Engineer: How can a helical minibinder cover the greasy side chains on a PilZ domain-containing protein's strands and loops while accommodating the charges around them?

The target is: MHIGQDTQQRDDRRAHRKSVESTEPVINVITGLSMGHIGNMSRTGVMLIGATRPDSNAIYQIILPLPLKNGTTLNIEVGVQEQWHDQAASTDQYWVGYRIVAISDEDHARLQNWLELPE

The starting binder, our first reference, is: SEEERARERFERFRRFIKRLIDEVRREAAEAADDDDDAYARRRIRELRAAIVELLRKYAERFGNGDYEELLREFREEA

Predicted complex (target, then binder):
């Protein structure tokens, strides 16, 4: 079947990515430690910037701090799986791409609404 | 209290695992009708393996029977 576009998640490749300039830490729920901060997000993924290189394909339960224009933060909890990582030109920073693999219905709706807000 | 925090941590983790299992089931159902979706089937296998490894690491890290029980339940369903 060559109409795989309808059965694949096209959004994963074409989803709007919203840049995030806040440096609020992304917290690993189990360890309580920072995994860096958000570089950008889409409906299905998040790129984190930080000093820690994750294990390939590993799953993490994390709290994402989504900034709001009123200066407060909308926190959502997601499960993410590492897809790729790269080391920034400065040797103490990693860029890590994650796929979202678990999210509650409530936080999914909050994320969708947040993505529609102006940058 | 440490006991209350540990219980809350486990319950949060259990809900998280349930969501991961639900996602695996959803992806598996979507892939079942499409022969061209071999990539999706591989990604599902990788997701299942990552869930098992996550459960193993947490059972080892926290060292209590609740995590061991959850791991056993997941393997029986898989």
């Amino acid at each position: 079947m060559h109409i795989g576009q309808d059965t694949q998640q096209r959004d994963d490749r074409r989803a709007h990515r919203k840049s995030v300039e806040s440096t609020e830490p992304v917290i690993n729920v189990i360890t309580g430690l920072s995994m860096g901060h958000i570089g950008n997000m889409s409906r299905t993924g998040v790129m984190l910037i930080g000093a820690t290189r994750p294990d390939s394909n590993a799953i993490y339960q994390i709290i994402l701090p989504l900034p709001l224009k009123n200066g407060t933060t909308l926190n959502i909890e997601v499960g993410v799986q590492e897809q790729w990582h790269d080391q920034a030109a400065s040797t103490d920073q990693y860029w890590v791409g994650y796929r979202i693999v678990a999210i509650s219905d409530e936080d999914h709706a909050r994320l969708q609404n947040w993505l529609e807000l102006p940058e | 209290s440490e006991e209350e925090r540990a219980r809350e941590r486990f319950e949060r983790f259990r809900r998280f695992i349930k969501r991961l299992i639900d996602e695996v089931r959803r992806e598996a159902a979507e892939a079942a009708d499409d022969d061209d979706d071999a990539y999706a089937r591989r990604r599902i296998r990788e997701l299942r393996a990552a869930i098992v490894e996550l459960l193993r690491k947490y059972a080892e890290r926290f060292g209590n029977g609740d995590y061991e029980e959850l791991l056993r339940e997941f393997r029986e369903e898989a």

Analyst: Two binder helices lie across target Ile59, Val101 and Ala102, flanked by Arg99 and Asp55. All structures and binding effects here are computed and would need experimental confirmation.

Engineer: Binder Glu46, on helix 2, grazes target Gln81. Is E46L a poorer binder?

Analyst: No, it is predicted to bind better and becomes the reference. Leucine packs against target Asn57, and its backbone hydrogen-bonds to Gln81. A neutral side chain probably settles here more easily than a carboxylate.

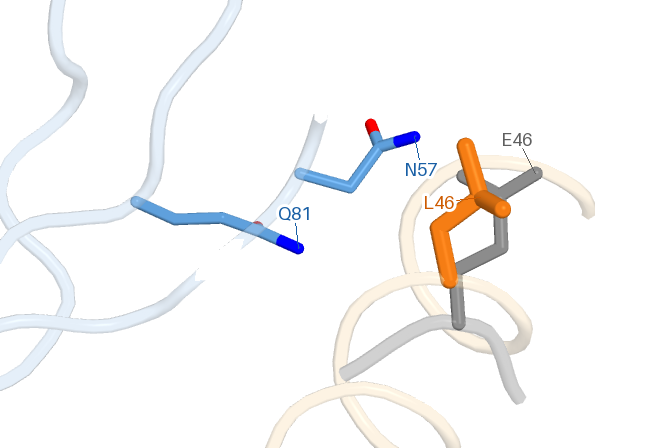
E46L near target Asn57 and Gln81, with the old side chain gray, the new one orange and target residues blue. Only one of the repeated predictions is pictured each time, with dashes for its possible hydrogen bonds; some don't hold up in repeat predictions, and the text doesn't count them.

Engineer: Binder Glu27, on helix 1, forms a salt bridge with target Arg99. Which way does E27Y shift affinity?

Analyst: Predicted affinity drops sharply. Tyrosine only brushes Arg99 and cannot replace the charge pairing.

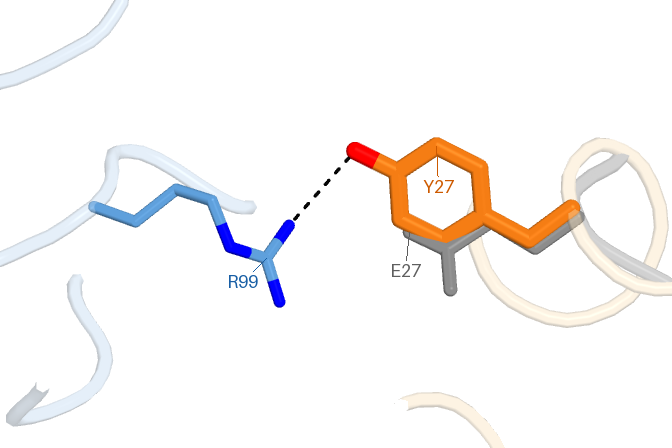
E27Y near target Arg99, with the old binder overlaid on the new pose.

Engineer: Binder Leu47, on helix 2, rests on target Ile59 and Val101. Is binding worse or better with L47I?

Analyst: Much worse, as modelled. Isoleucine merely skims target Ile59, Gln81 and Arg99, and binder Leu54 loses Ile59. Branching next to the backbone apparently spoils the fit.

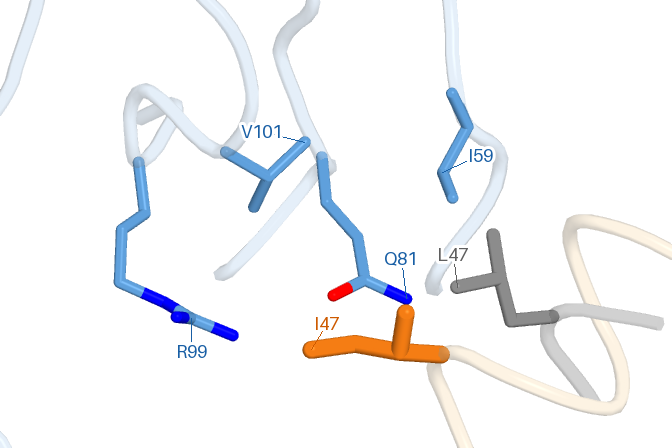
L47I among target Ile59, Gln81, Arg99 and Val101.

Engineer: Binder Tyr58, on helix 2, leans on target loop residue Ile30. Is Y58L likely to hurt?

Analyst: No, predicted binding stays about the same, and the reference keeps tyrosine. Leucine still covers Ile30, while binder Phe13 gains target Val29 and Ile30. The aromatic ring seems optional.

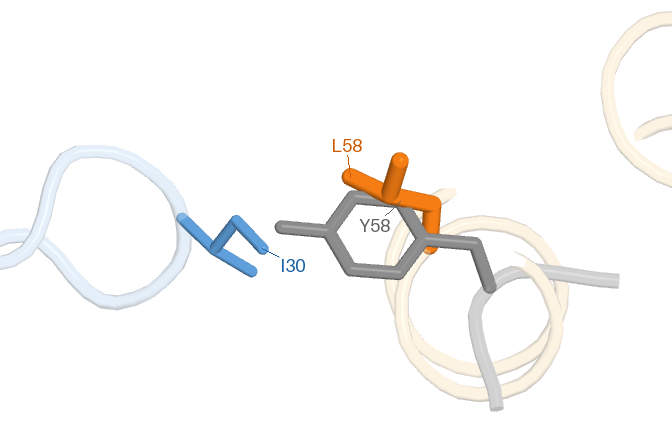
Y58L beside target Ile30.

Engineer: Binder Arg12, on helix 1, pairs with target Glu77, and Leu47 contacts target Ile59 and Val101. Are R12A and L47K together beneficial?

Analyst: No, they are predicted to be severely detrimental, and no reliable pose emerges. Losing a salt bridge or putting charge against a nonpolar patch could each be responsible.

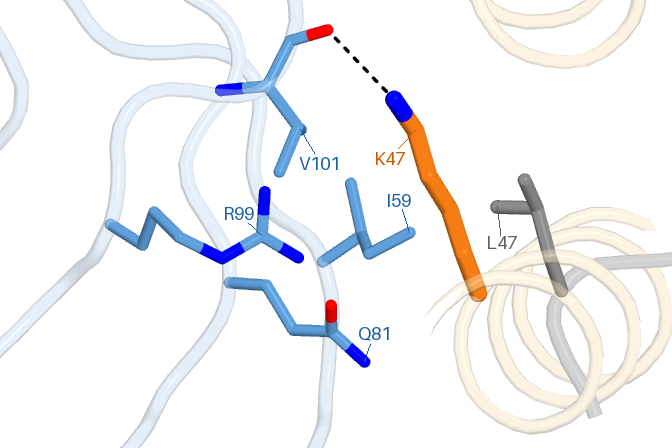
L47K with target Ile59, Gln81, Arg99 and Val101.

Engineer: Binder Arg43, on helix 2, lies against target Arg99 despite their like charges. Is R43W a poorer binder?

Analyst: Yes, far poorer in the prediction. Tryptophan packs against target Gln81, Arg99 and Val101, but binder Leu54 loses target Ile59. The bulky ring may disturb how the helix sits.

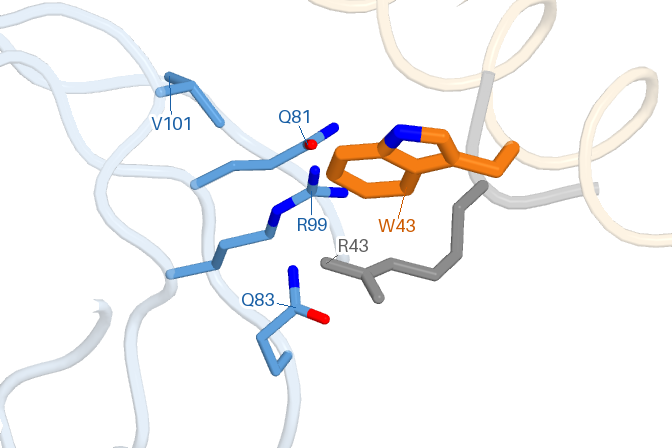
R43W near target Gln81, Arg99 and Val101.

Engineer: Binder Ala50, on helix 2, sits against target Ile59. Which way does A50M move affinity?

Analyst: Steeply downward, by prediction. Methionine reaches target Asn57 and Ala58 as well as Ile59, but the extra contact may amount to crowding in a tight space.

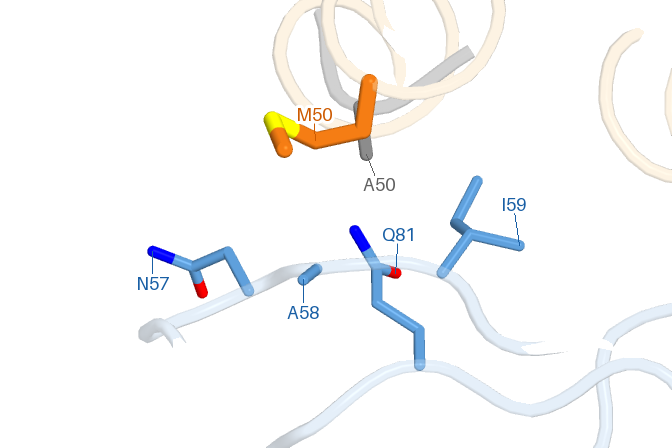
A50M against target Asn57, Ala58 and Ile59.

Engineer: Binder Leu20, on helix 1, covers target Ile59, Val101 and Ala102. Is L20I worse or better?

Analyst: Much worse, as computed. Isoleucine keeps only Val101, and binder Glu27 loses its bridge to target Arg99. New contacts elsewhere with target Val29 and Ile30 do not compensate, suggesting that leucine's shape matters.

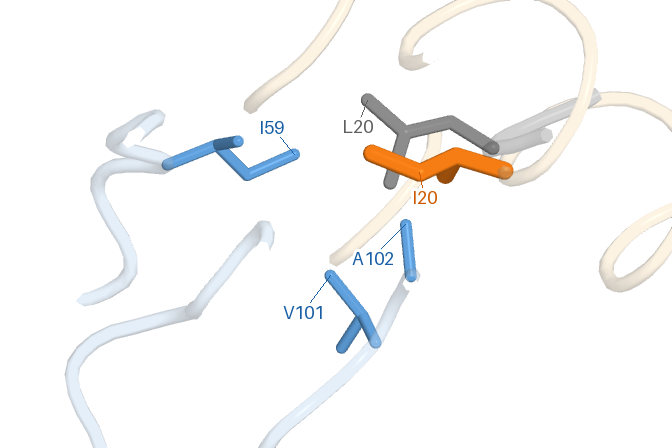
L20I near target Ile59, Val101 and Ala102, with the old binder overlaid on the new pose.

Engineer: Binder Glu23, on helix 1, touches target Val101. Is E23Q likely to hurt?

Analyst: No, it is expected to help, and it joins E46L in the reference. Glutamine keeps the same contact, so packing does not explain the gain. Removing charge beside a nonpolar residue may lower the cost of shedding water.

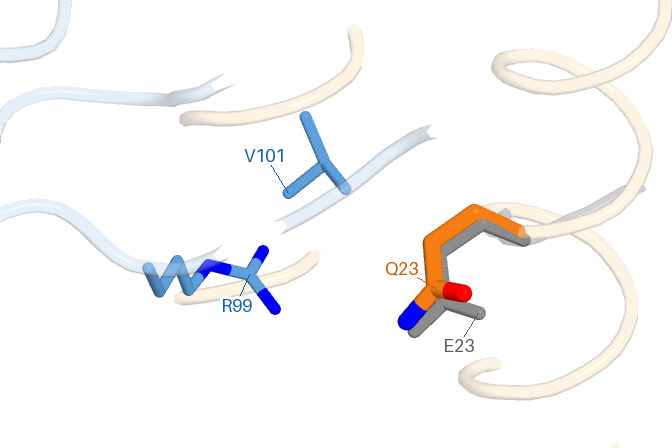
E23Q near target Arg99 and Val101, with the old binder overlaid on the new pose.

Engineer: Binder Gln23 now rests on target Val101. Can Q23I be considered beneficial?

Analyst: No, it is strongly detrimental in the model. Isoleucine hardly reaches Val101, binder Leu47 trades it for target Ile59, and binder residues 46 and 54 lose contacts. An unbranched chain's reach seems more useful than hydrophobicity alone.

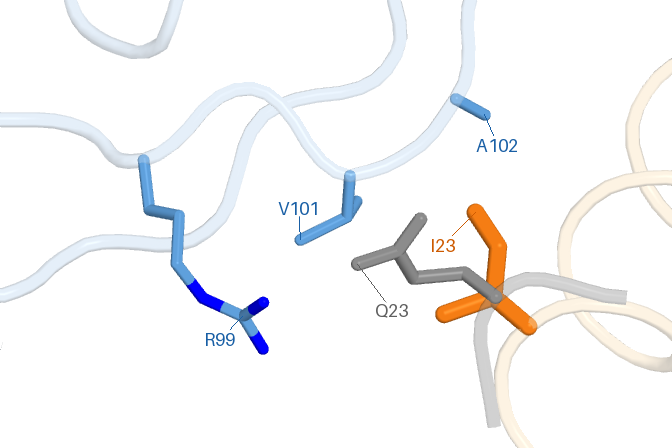
Q23I near target Arg99, Val101 and Ala102.

Engineer: Binder Arg19, on helix 1, lies along target Ala102, Ile103 and Ser104, while Leu20 covers target Ile59, Val101 and Ala102. Is the R19Q and L20P design a poorer binder?

Analyst: Yes, predicted binding is far weaker. Glutamine keeps Ala102 and hydrogen-bonds to Ile103's backbone, but proline scarcely meets leucine's partners, and the bridge to target Arg99 disappears. Proline plausibly distorts the helix, though neither substitution is isolated.

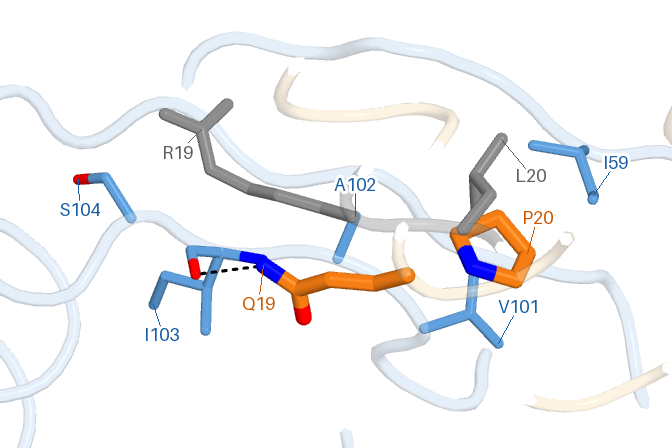
R19Q and L20P near target Ile59, Val101, Ala102, Ile103 and Ser104.

Engineer: Binder Arg19 spans target Ala102 through Ser104, and Leu47 contacts target Val101. Which way do R19Y and L47I shift affinity?

Analyst: Far downward, as modelled. The pose shifts, tyrosine just grazes Ala102, and isoleucine again makes only glancing contacts. L47I was damaging alone, so tyrosine's share is unclear.

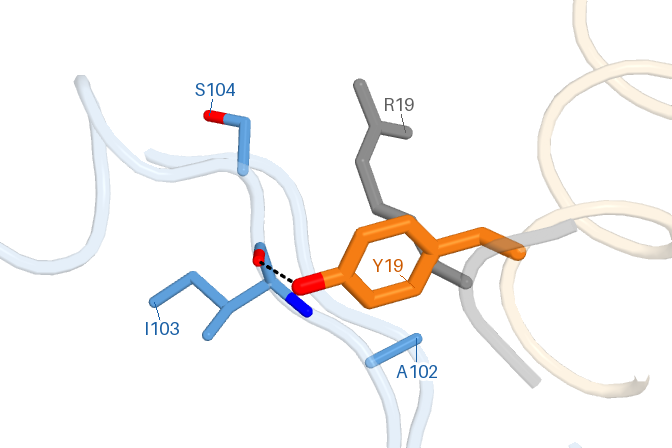
R19Y beside target Ala102, Ile103 and Ser104.

Engineer: Binder Glu27 pairs with target Arg99, and binder Tyr39, on helix 2, touches target Gln8. Is binding worse or better with E27R and Y39M?

Analyst: Much worse, by prediction. Arginine puts positive charge beside Arg99, and methionine finds no stable partner. Repulsion is a plausible cause, but the effects cannot be separated.

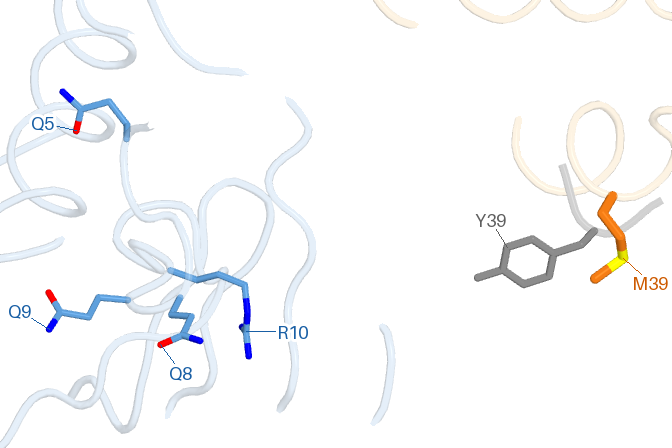
Y39M with target Gln5, Gln8, Gln9 and Arg10.

Engineer: Binder Phe16, on helix 1, covers target Ile59, Gln61, Gly79 and Ala102. Is F16R likely to hurt?

Analyst: Yes, badly in the prediction, which yields no trustworthy pose. A ring probably suits the flat space over the glycine better than a flexible, charged chain.

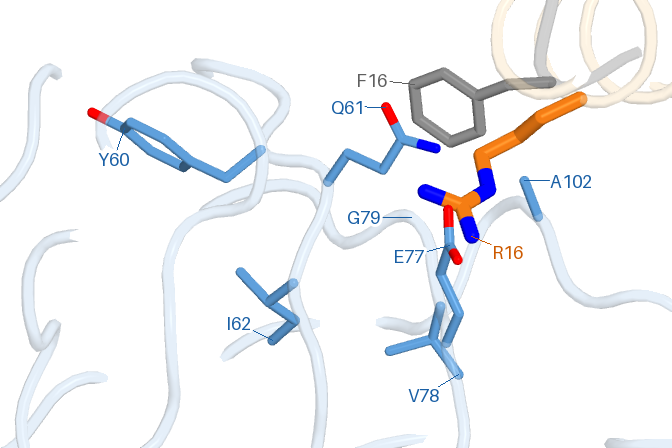
F16R near target Gln61, Gly79 and Ala102, with the variant overlaid on the earlier pose.

Engineer: Binder Ala50 and Leu54, on helix 2, both contact target Ile59. Are A50S and L54I together beneficial?

Analyst: Yes, predicted binding improves, and both enter the reference. Serine keeps Ile59 and hydrogen-bonds to target Gln81 and Asn57's backbone. Isoleucine spans target Ile30, Ile59 and Tyr60. Binder Phe16 loses Ile59 and binder Leu46 its hydrogen bond, but the new bonding or broader packing may outweigh that.

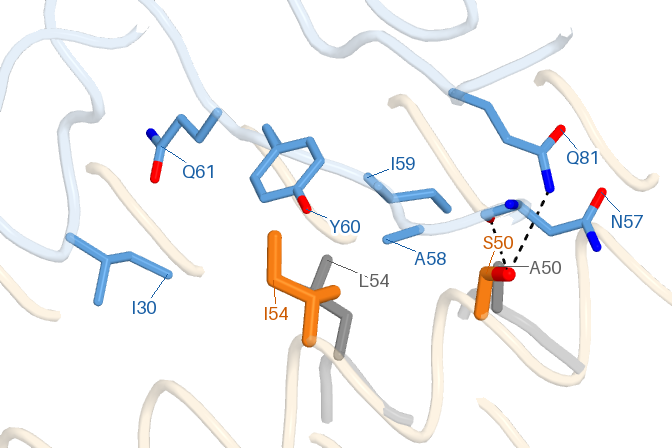
A50S and L54I among target Ile30, Asn57, Ile59, Tyr60 and Gln81.

Engineer: Binder Ser50 touches target Ile59 and bonds to Asn57 and Gln81. Is S50G a poorer binder?

Analyst: No, it is predicted to be roughly equivalent, so serine stays. Glycine only skims Ile59, while binder Leu46 regains its backbone bond to Gln81. Serine's bonds look replaceable, which hints that L54I drove the preceding gain.

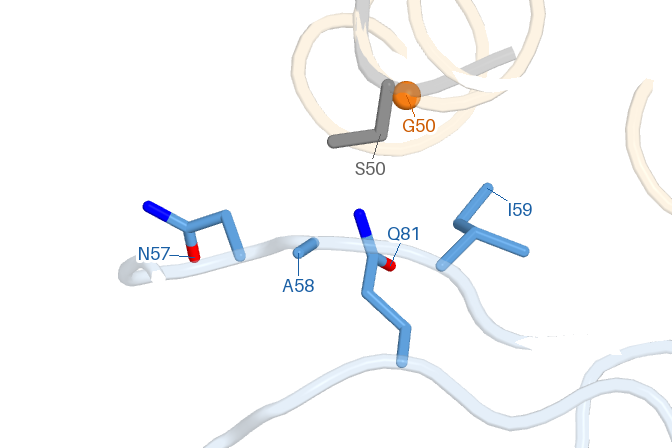
S50G near target Asn57, Ala58, Ile59 and Gln81.

Engineer: Which design is best overall?

Analyst: The one carrying E23Q, E46L, A50S and L54I, which has a confidently modelled interface and is predicted to bind far better than the start.

Its sequence is: SEEERARERFERFRRFIKRLIDQVRREAAEAADDDDDAYARRRIRLLRASIVEILRKYAERFGNGDYEELLREFREEA

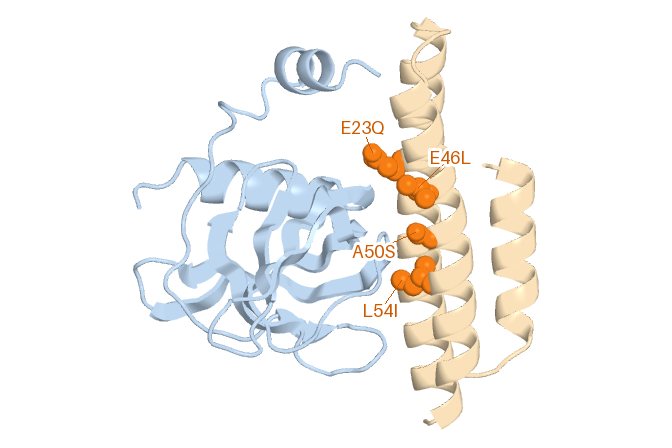
The final complex, with the target pale blue, the binder pale orange and the changed side chains as orange spheres.

Engineer: What does this target want from a binder?

Analyst: The predictions favor a closely fitted nonpolar core: binder Phe16 over target Gly79, Leu20 and Leu47 around target Val101, and probably Ile54 between target Ile30 and Ile59. They favor neutral Gln23 and Leu46 on the binder, a small residue at 50, and acidic Glu27 facing target Arg99. Binder position 58 accepts tyrosine or leucine. They disfavor isoleucine at binder positions 20, 23 and 47, tryptophan at 43, bulk at 50, and positive charge in the core.